Interviewer: The target is a J domain-containing protein from Frankia: MGAKPSLYEVLGVPPDATADQIRHAYRAAARRTHPDAGGSAPAFARVNVAYRVLGDPGLRRRYDLRLADPGRPRTAGPSHPPTGSHHPQAGPYPPGGPHSPGERQAPP

The starting antibody Fv is: VH: QVQLVQSGAEVKKPGASVKVSCKASGYTFTDYDINWVRQAPGQGLEWIGWILHEFGLIKYNEKFKGRVTMTRDTSISTAYMELSRLRSDDTAVYYCATSDGSKGLLLEYWGQGTLVTVSS VL: DIQMTQSPSSLSASVGDRVTITCKASQNIDGMLAWFQQKPGKAPKALIYSASSLQSGVPSRFSGSGSGTDFTLTISSLQPEDFATYYCQQNYSSSGTFGQGTKLEIK

This is the structural model for those sequences.
């Protein structure tokens, strides 16, 4: 193990969570992790980044595509579990042209 | 200590492009976002966009979509913002700013600003 | 986008005065609001985050309050170094928008 958790795992929701479920999970996690409430600054930071991405439908769609795109270079250090086939996906990925494995995209 | 150092002032003609750099030190460059914010003379702050380095995710202000490109070079801890098809109303100071994430995405650290002047 | 409207756009005050600046969001932002101070020729400086949390090194005469859509920055006893322009910013959406600013001038 050693891979960083997905943004869904940071919020404690499944990858097919609704926008409402994500929002509710964010509010609970933010309260729990807030430094003023006895939480930790690093945990609070991850919760806020997770919501900034998953709370935006367009960014969420792009994030999901990156999880499902085999061979795409990762920016994080250690390996993480095998690709997005380990995370249930209820909705379709955004339509778009083929995503070239291993080629340039938004900076990794 | 987090520091953001930007490239120097630029003078451009309408229709040209400008590329502003922002070199970061004092934190792990790939763990945090970089925001770009501009300020026209005598005007307020206007958010341009941000790049989240860890996932390569980018969000642009729709006002600039199609004219702005944000990139990075992690080997030198540097972010870039390029604005194309410049107009006179693009004259502004351009700031990079970042959050370490610990304070609710607060833009805590700011570069010194880069004046871009667009004139014929 | 979430619009942020500041009031007033400018005000004049004397050293020692209590000053209040307001910021209104076009929708509920769950208290995800920051306040910045900017002096001429300088980058903005963070004052308040999460609506009411004081940034490290900021004097205690600065305070923030509010929730939902209505937020307030208060300076309890104005000092000479506080004459500046103040901005609010929402961080609720991925597009962190700013208010138009409030210029605080010496009377």
């Amino acid at each position: 193990m050693g891979a960083k958790p997905s943004l869904y795992e940071v919020l404690g929701v499944p990858p097919d969570a609704t926008a409402d479920q994500i929002r509710h999970a964010y509010r609970a996690a933010a309260r729990r992790t807030h430094p003023d409430a006895g939480g930790s600054a690093p945990a609070f930071a991850r919760v806020n980044v997770a919501y900034r991405v998953l709370g935006d439908p367009g960014l969420r769609r792009r994030y999901d595509l990156r999880l499902a795109d085999p061979g795409r270079p990762r920016t994080a250090g250690p390996s993480h579990p095998p690709t997005g086939s380990h995370h249930p996906q209820a909705g379709p990925y955004p339509p778009g042209g083929p995503h070239s494995p291993g080629e340039r995209q938004a900076p990794p | 200590q987090v520091q953001l150092v930007q490239s120097g002032a630029e003078v451009k003609k309408p229709g040209a492009s400008v590329k502003v750099s922002c070199k970061a030190s004092g934190y792990t460059f790939t763990d945090y976002d970089i925001n770009w914010v501009r300020q026209a003379p005598g005007q307020g702050l206007e958010w341009i966009g941000w790049i989240l380095h860890e996932f390569g995710l980018i969000k642009y202000n729709e006002k600039f979509k199609g004219r702005v490109t944000m990139t990075r070079d992690t080997s030198i801890s540097t972010a870039y913002m390029e604005l194309s098809r410049l107009r006179s109303d693009d004259t502004a100071v351009y700031y990079c700013a970042t959050s370490d994430g610990s304070k609710g995405l607060l833009l805590e650290y700011w570069g010194q600003g880069t004046l871009v002047t667009v004139s014929s | 986008d979430i619009q942020m409207t500041q009031s007033p756009s400018s005000l004049s005050a004397s050293v020692g005065d209590r000053v209040t600046i307001t910021c209104k969001a076009s929708q509920n932002i769950d208290g995800m609001l920051a306040w910045f101070q900017q002096k001429p020729g300088k980058a903005p400086k963070a004052l308040i985050y999460s609506a009411s949390s004081l940034q490290s090194g900021v004097p205690s005469r600065f305070s923030g309050s509010g929730s939902g859509t209505d937020f307030t920055l208060t300076i309890s006893s104005l000092q000479p170094e506080d004459f500046a322009t103040y901005y609010c910013q929402q961080n609720y959406s991925s597009s962190g928008t700013f208010g138009q600013g409030t210029k605080l001038e010496i009377k």

Designer: Every structure and change in binding discussed here is a computational prediction, not an observation.

Interviewer: With each chain numbered sequentially, what does the first swap, HC G101P, do?

Designer: Predicted affinity increases greatly, making this the incumbent. In CDR-H3, glycine only grazes the target's Phe44, Ala45 and Asn48. Proline rests against Ala45 and Val49, with a backbone hydrogen bond to Asn48. Its ring probably stiffens the loop and covers a nonpolar helical patch. The binder shifts, trading HC Asp33's salt bridge to target Arg52 for contact between HC Thr71 and target Pro78.

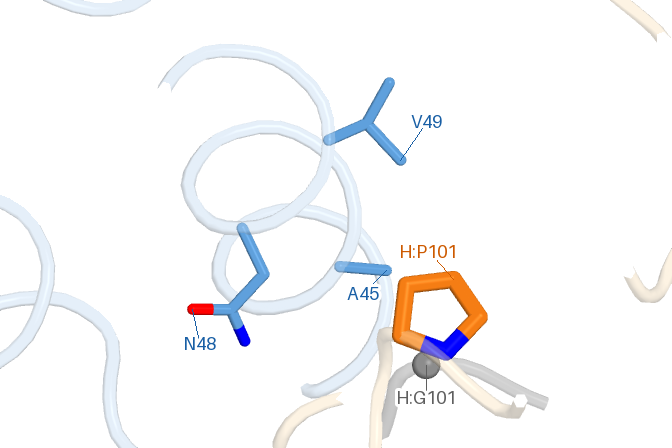
HC G101P, with the old residue gray, the new orange, and target Ala45, Asn48 and Val49 blue. The close-ups each come from a single predicted structure, whose polar contacts are dashed; a bond that most other predictions lack is treated as absent in the text.

Interviewer: And HC W50Y, in CDR-H2?

Designer: It scores below the incumbent. Tryptophan spans target Arg52 and Leu59, while tyrosine reaches only Arg52, suggesting the larger ring matters. HC Leu52 also loses target Val49.

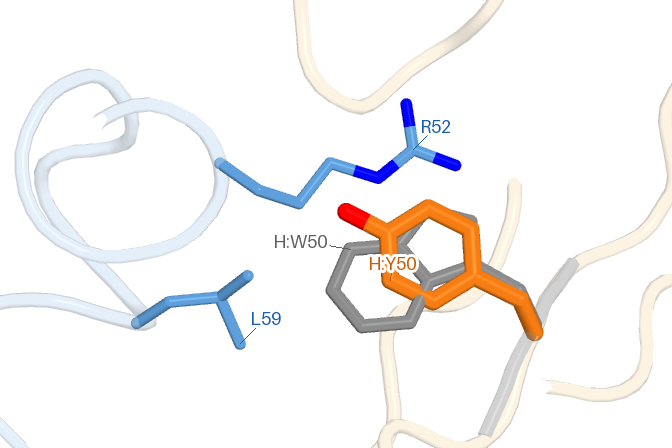
HC W50Y by target Arg52 and Leu59, with the old binder overlaid on the new pose.

Interviewer: What about HC G104Y, in CDR-H3?

Designer: That is expected to reduce affinity. Glycine brushes target Phe44 and Asn48, whereas tyrosine lies against His34 and Phe44. But the binder moves, separating LC Tyr92 from target Tyr26 and Tyr51, and HC Thr71 from target Pro78. Accommodating the ring apparently costs more than it adds.

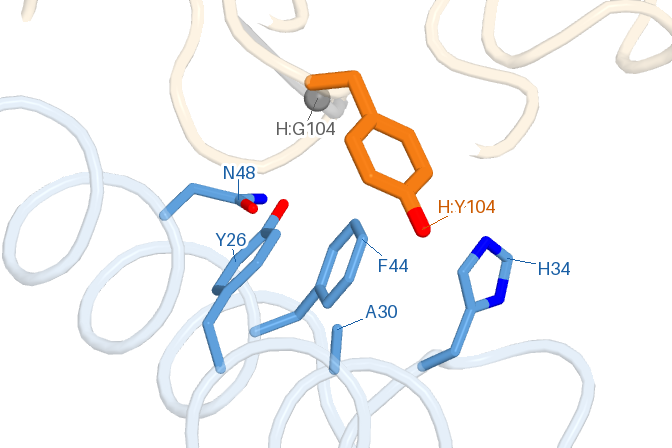
HC G104Y near target His34, Phe44 and Asn48.

Interviewer: How does HC L57V fare, in CDR-H2?

Designer: It is predicted to be very damaging. Leucine contacts target Val53 and Arg62; with valine, no reliable binding arrangement emerges. The shorter side chain may not reach those helices.

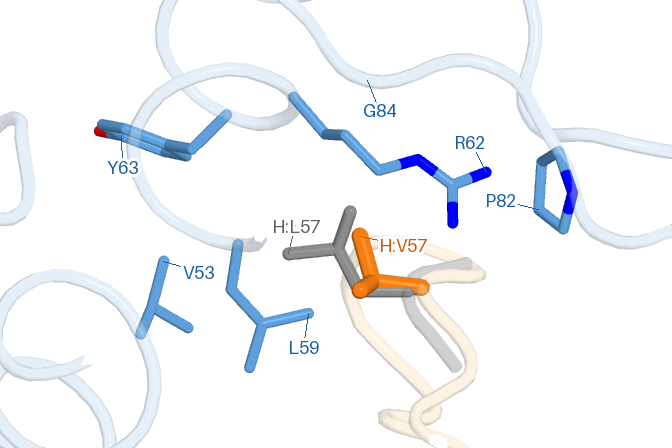
HC L57V placed on the earlier pose, near target Val53 and Arg62.

Interviewer: This round combines HC E54L with LC S50Y/S94D. What happens?

Designer: Predicted affinity decreases sharply, and the binder's placement becomes uncertain. In the incumbent, HC Glu54 forms salt bridges with target Lys4 and Arg46, LC Ser50 skims target His34 and Phe44, and LC Ser94 hydrogen-bonds to target Asp56. Leucine cannot form those bridges, and aspartate could repel Asp56, but no swap can be blamed individually.

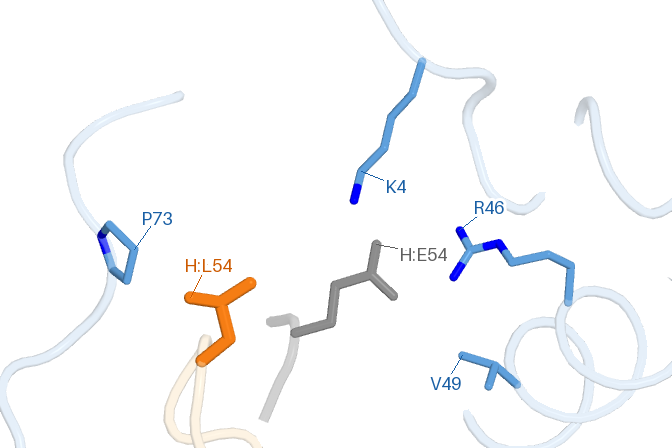
HC E54L placed on the earlier pose, near target Lys4 and Arg46.

Interviewer: And HC P101S?

Designer: It scores far below the incumbent. The binder sits differently, with serine keeping target Ala45 but losing Val49 and the backbone bond to Asn48. That again suggests a role for proline's rigid, nonpolar ring.

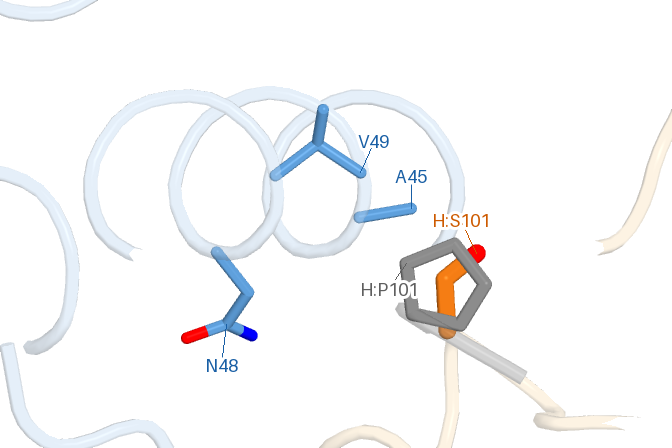
HC P101S beside target Ala45, Asn48 and Val49.

Interviewer: What comes of HC G104N with LC D30N/S94T?

Designer: Together they are expected to reduce affinity greatly. HC Asn104 engages target Phe44 and hydrogen-bonds to Asn48, but HC Pro101 loses its own bond there. LC Asn30 gives up the salt bridge to target Arg27, and LC Thr94 touches target Arg52 and Asp56 without serine's hydrogen bond. The combined losses seem to outweigh the gains.

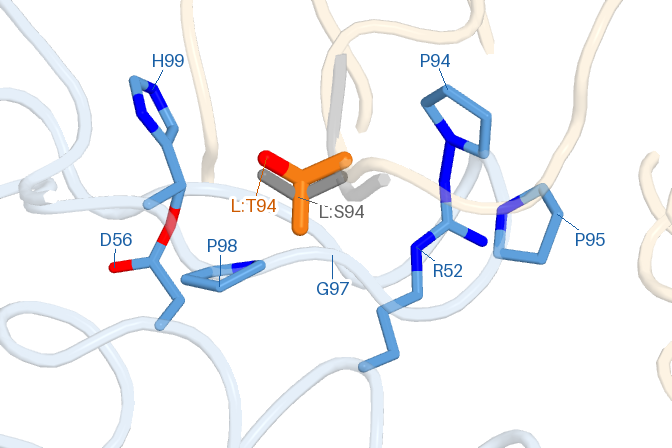
LC S94T by target Arg52 and Asp56, with the old binder overlaid on the new pose.

Interviewer: And HC L57F/L105F with LC S93T?

Designer: The combination scores above the incumbent and replaces it. HC Phe57 keeps target Val53 and Arg62 while adding Leu59, Tyr63 and Arg66. HC Phe105 keeps target Asn48 and Arg52 and adds Val49, which HC Leu52 releases. HC Phe55 gains target Val53, while LC position 93 stays at the fringe of target Arg52. Broad rings plausibly cover the helices and arginine stems better, though this round isolates no swap.

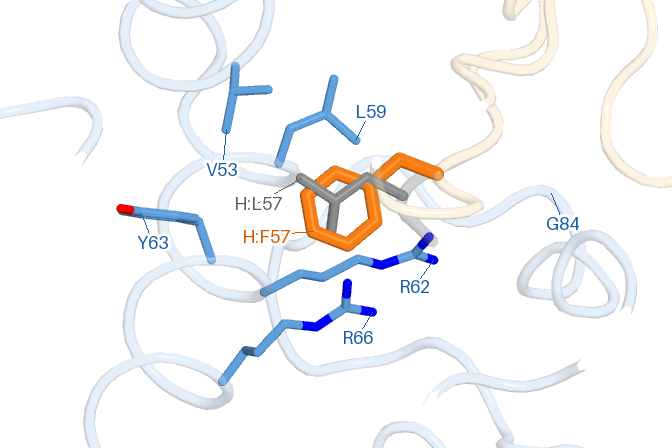
HC L57F among target Val53, Leu59, Arg62, Tyr63 and Arg66.

Interviewer: What about HC S102E/L106A with LC N91T?

Designer: They are predicted to be tolerated, scoring about level, so the incumbent stays. HC Glu102 adds target Ala45 to serine's contact with Ala41. HC position 106 has no consistent partner either way, and LC position 91 keeps its bond to target Arg52, presumably because that uses the backbone.

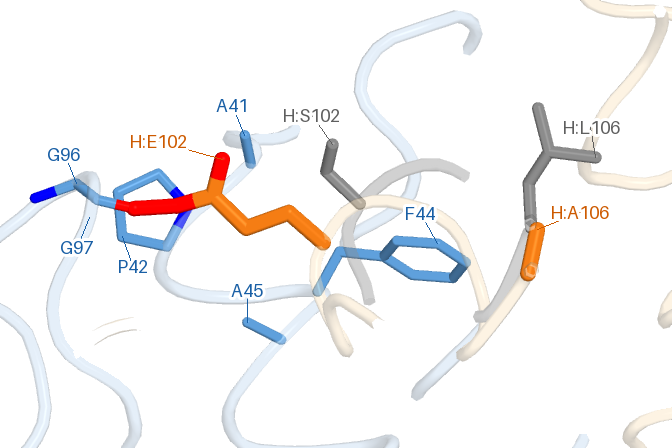
HC S102E/L106A with target Ala41, Phe44 and Ala45.

Interviewer: How does HC F55K do, in CDR-H2?

Designer: Predicted affinity decreases steeply. Phenylalanine nestles against target Leu7, Val53 and Tyr63, its backbone bonded to Arg66. The lysine variant cannot be placed confidently, perhaps because a charge suits this hydrophobic patch poorly.

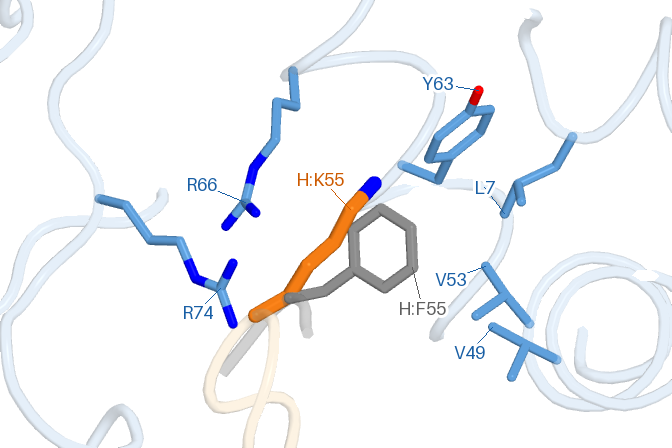
HC F55K placed on the earlier pose, near target Leu7, Val53 and Tyr63.

Interviewer: And HC F105S?

Designer: This swap is predicted to be highly damaging. Serine hydrogen-bonds to target Arg52 but loses the ring's coverage of Asn48, Val49 and Arg52. HC Phe55 also leaves target Val53, and LC Asn91 loses its backbone bond. A small polar group apparently cannot replace that bulk.

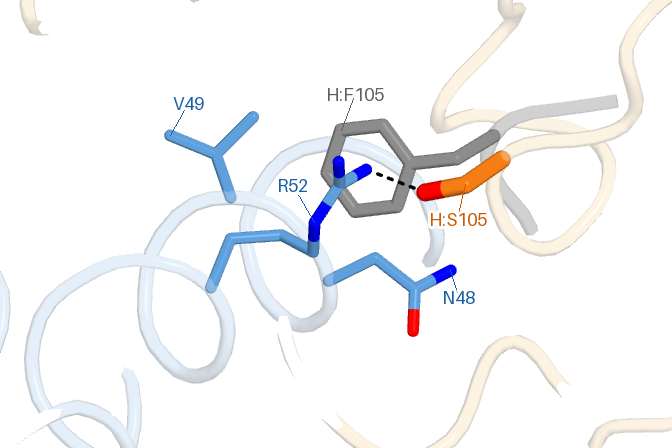
HC F105S beside target Asn48, Val49 and Arg52.

Interviewer: What does HC G56Y/F57R/P101L give?

Designer: It scores far below the incumbent, with no dependable pose. HC Gly56 only skirts target Arg74 and Pro78, and tyrosine might crowd them. Arginine puts positive charge near target Arg62 and Arg66, and leucine removes proline's constraint. Any of these could contribute.

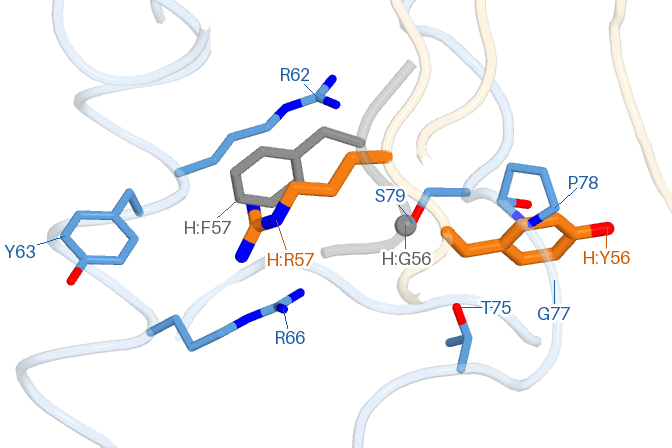
HC G56Y/F57R placed on the earlier pose, near target Arg62, Arg66 and Pro78.

Interviewer: And HC S102N alone?

Designer: Predicted affinity decreases. Like glutamate earlier, asparagine reaches target Ala45 as well as Ala41, so local contacts don't explain the drop. Elsewhere, LC Tyr92 loses target Arg23.

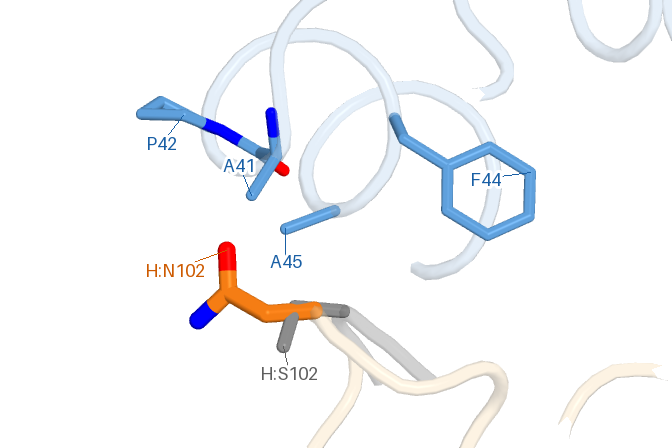
HC S102N beside target Ala41 and Ala45.

Interviewer: What about HC W50A?

Designer: It is expected to reduce affinity severely. The ring covering target Arg52 and Leu59 is gone, and no convincing complex emerges. Alongside tyrosine's result, this suggests the penalty grows as the side chain shrinks.

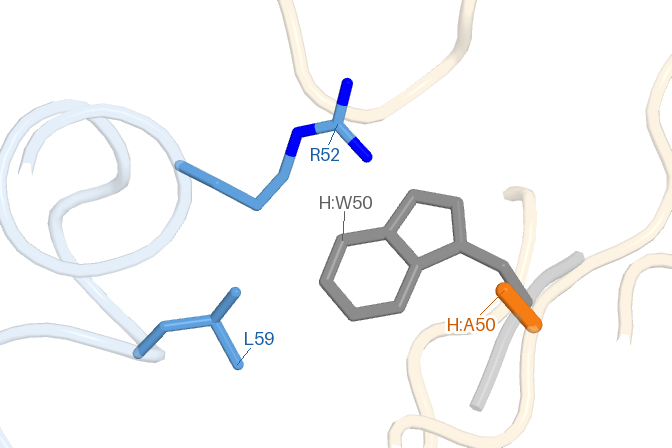
HC W50A placed on the earlier pose, near target Arg52 and Leu59.

Interviewer: And HC E54D/P101G with LC S94P?

Designer: This round scores far below the incumbent. HC Asp54 keeps the charge but loses the bridges to target Lys4 and Arg46, perhaps through shorter reach. HC Gly101 retains the bond to target Asn48 but not the packing against Ala45 and Val49. LC Pro94 abandons target Asp56 for Arg52. Their separate costs are unknown.

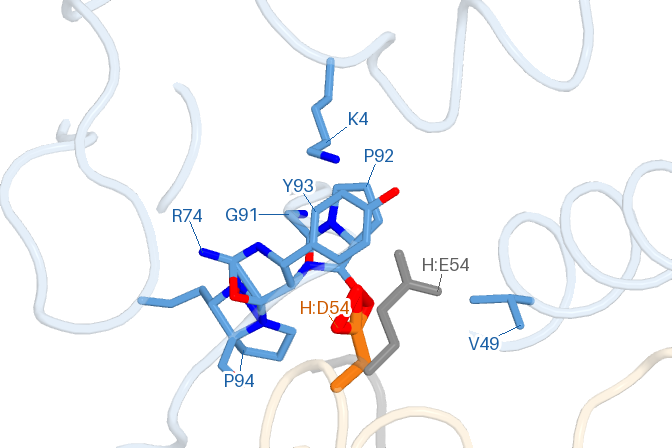
HC E54D with target Lys4 and Arg74.

Interviewer: Which design is best overall?

Designer: The one carrying HC L57F/G101P/L105F and LC S93T, which scores far above the start and has a confidently predicted interface: VH: QVQLVQSGAEVKKPGASVKVSCKASGYTFTDYDINWVRQAPGQGLEWIGWILHEFGFIKYNEKFKGRVTMTRDTSISTAYMELSRLRSDDTAVYYCATSDPSKGFLLEYWGQGTLVTVSS VL: DIQMTQSPSSLSASVGDRVTITCKASQNIDGMLAWFQQKPGKAPKALIYSASSLQSGVPSRFSGSGSGTDFTLTISSLQPEDFATYYCQQNYTSSGTFGQGTKLEIK

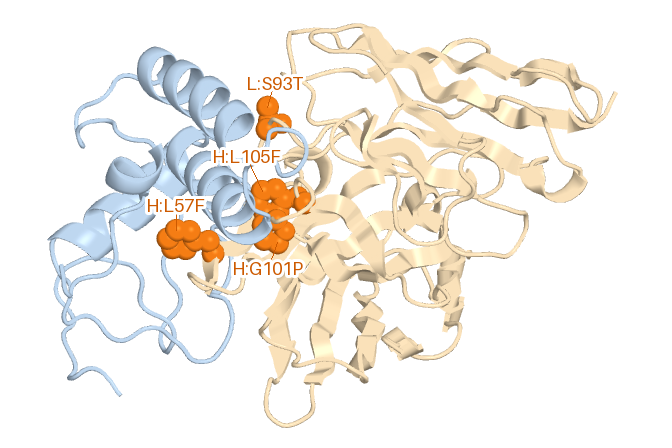
The final complex, with the target pale blue, the binder pale orange and the changed side chains as orange spheres.

Interviewer: What does this target want from a binder?

Designer: The predictions favor large hydrophobic side chains against its helices: HC Trp50 on target Arg52 and Leu59, HC Phe55 and Phe57 around target Val53 and Tyr63, and HC Phe105 over target Asn48 to Arg52. HC Pro101, against target Ala45 and Val49, is the clearest single gain.

Around that core, they favor polar partners, though the evidence comes from combined swaps: HC Glu54 for target Lys4 and Arg46, LC Asp30 for target Arg27, and LC Ser94 for target Asp56. They argue against shrinking the core residues or making them positively charged, replacing HC Pro101, or enlarging HC Gly104, where new contacts come with losses elsewhere.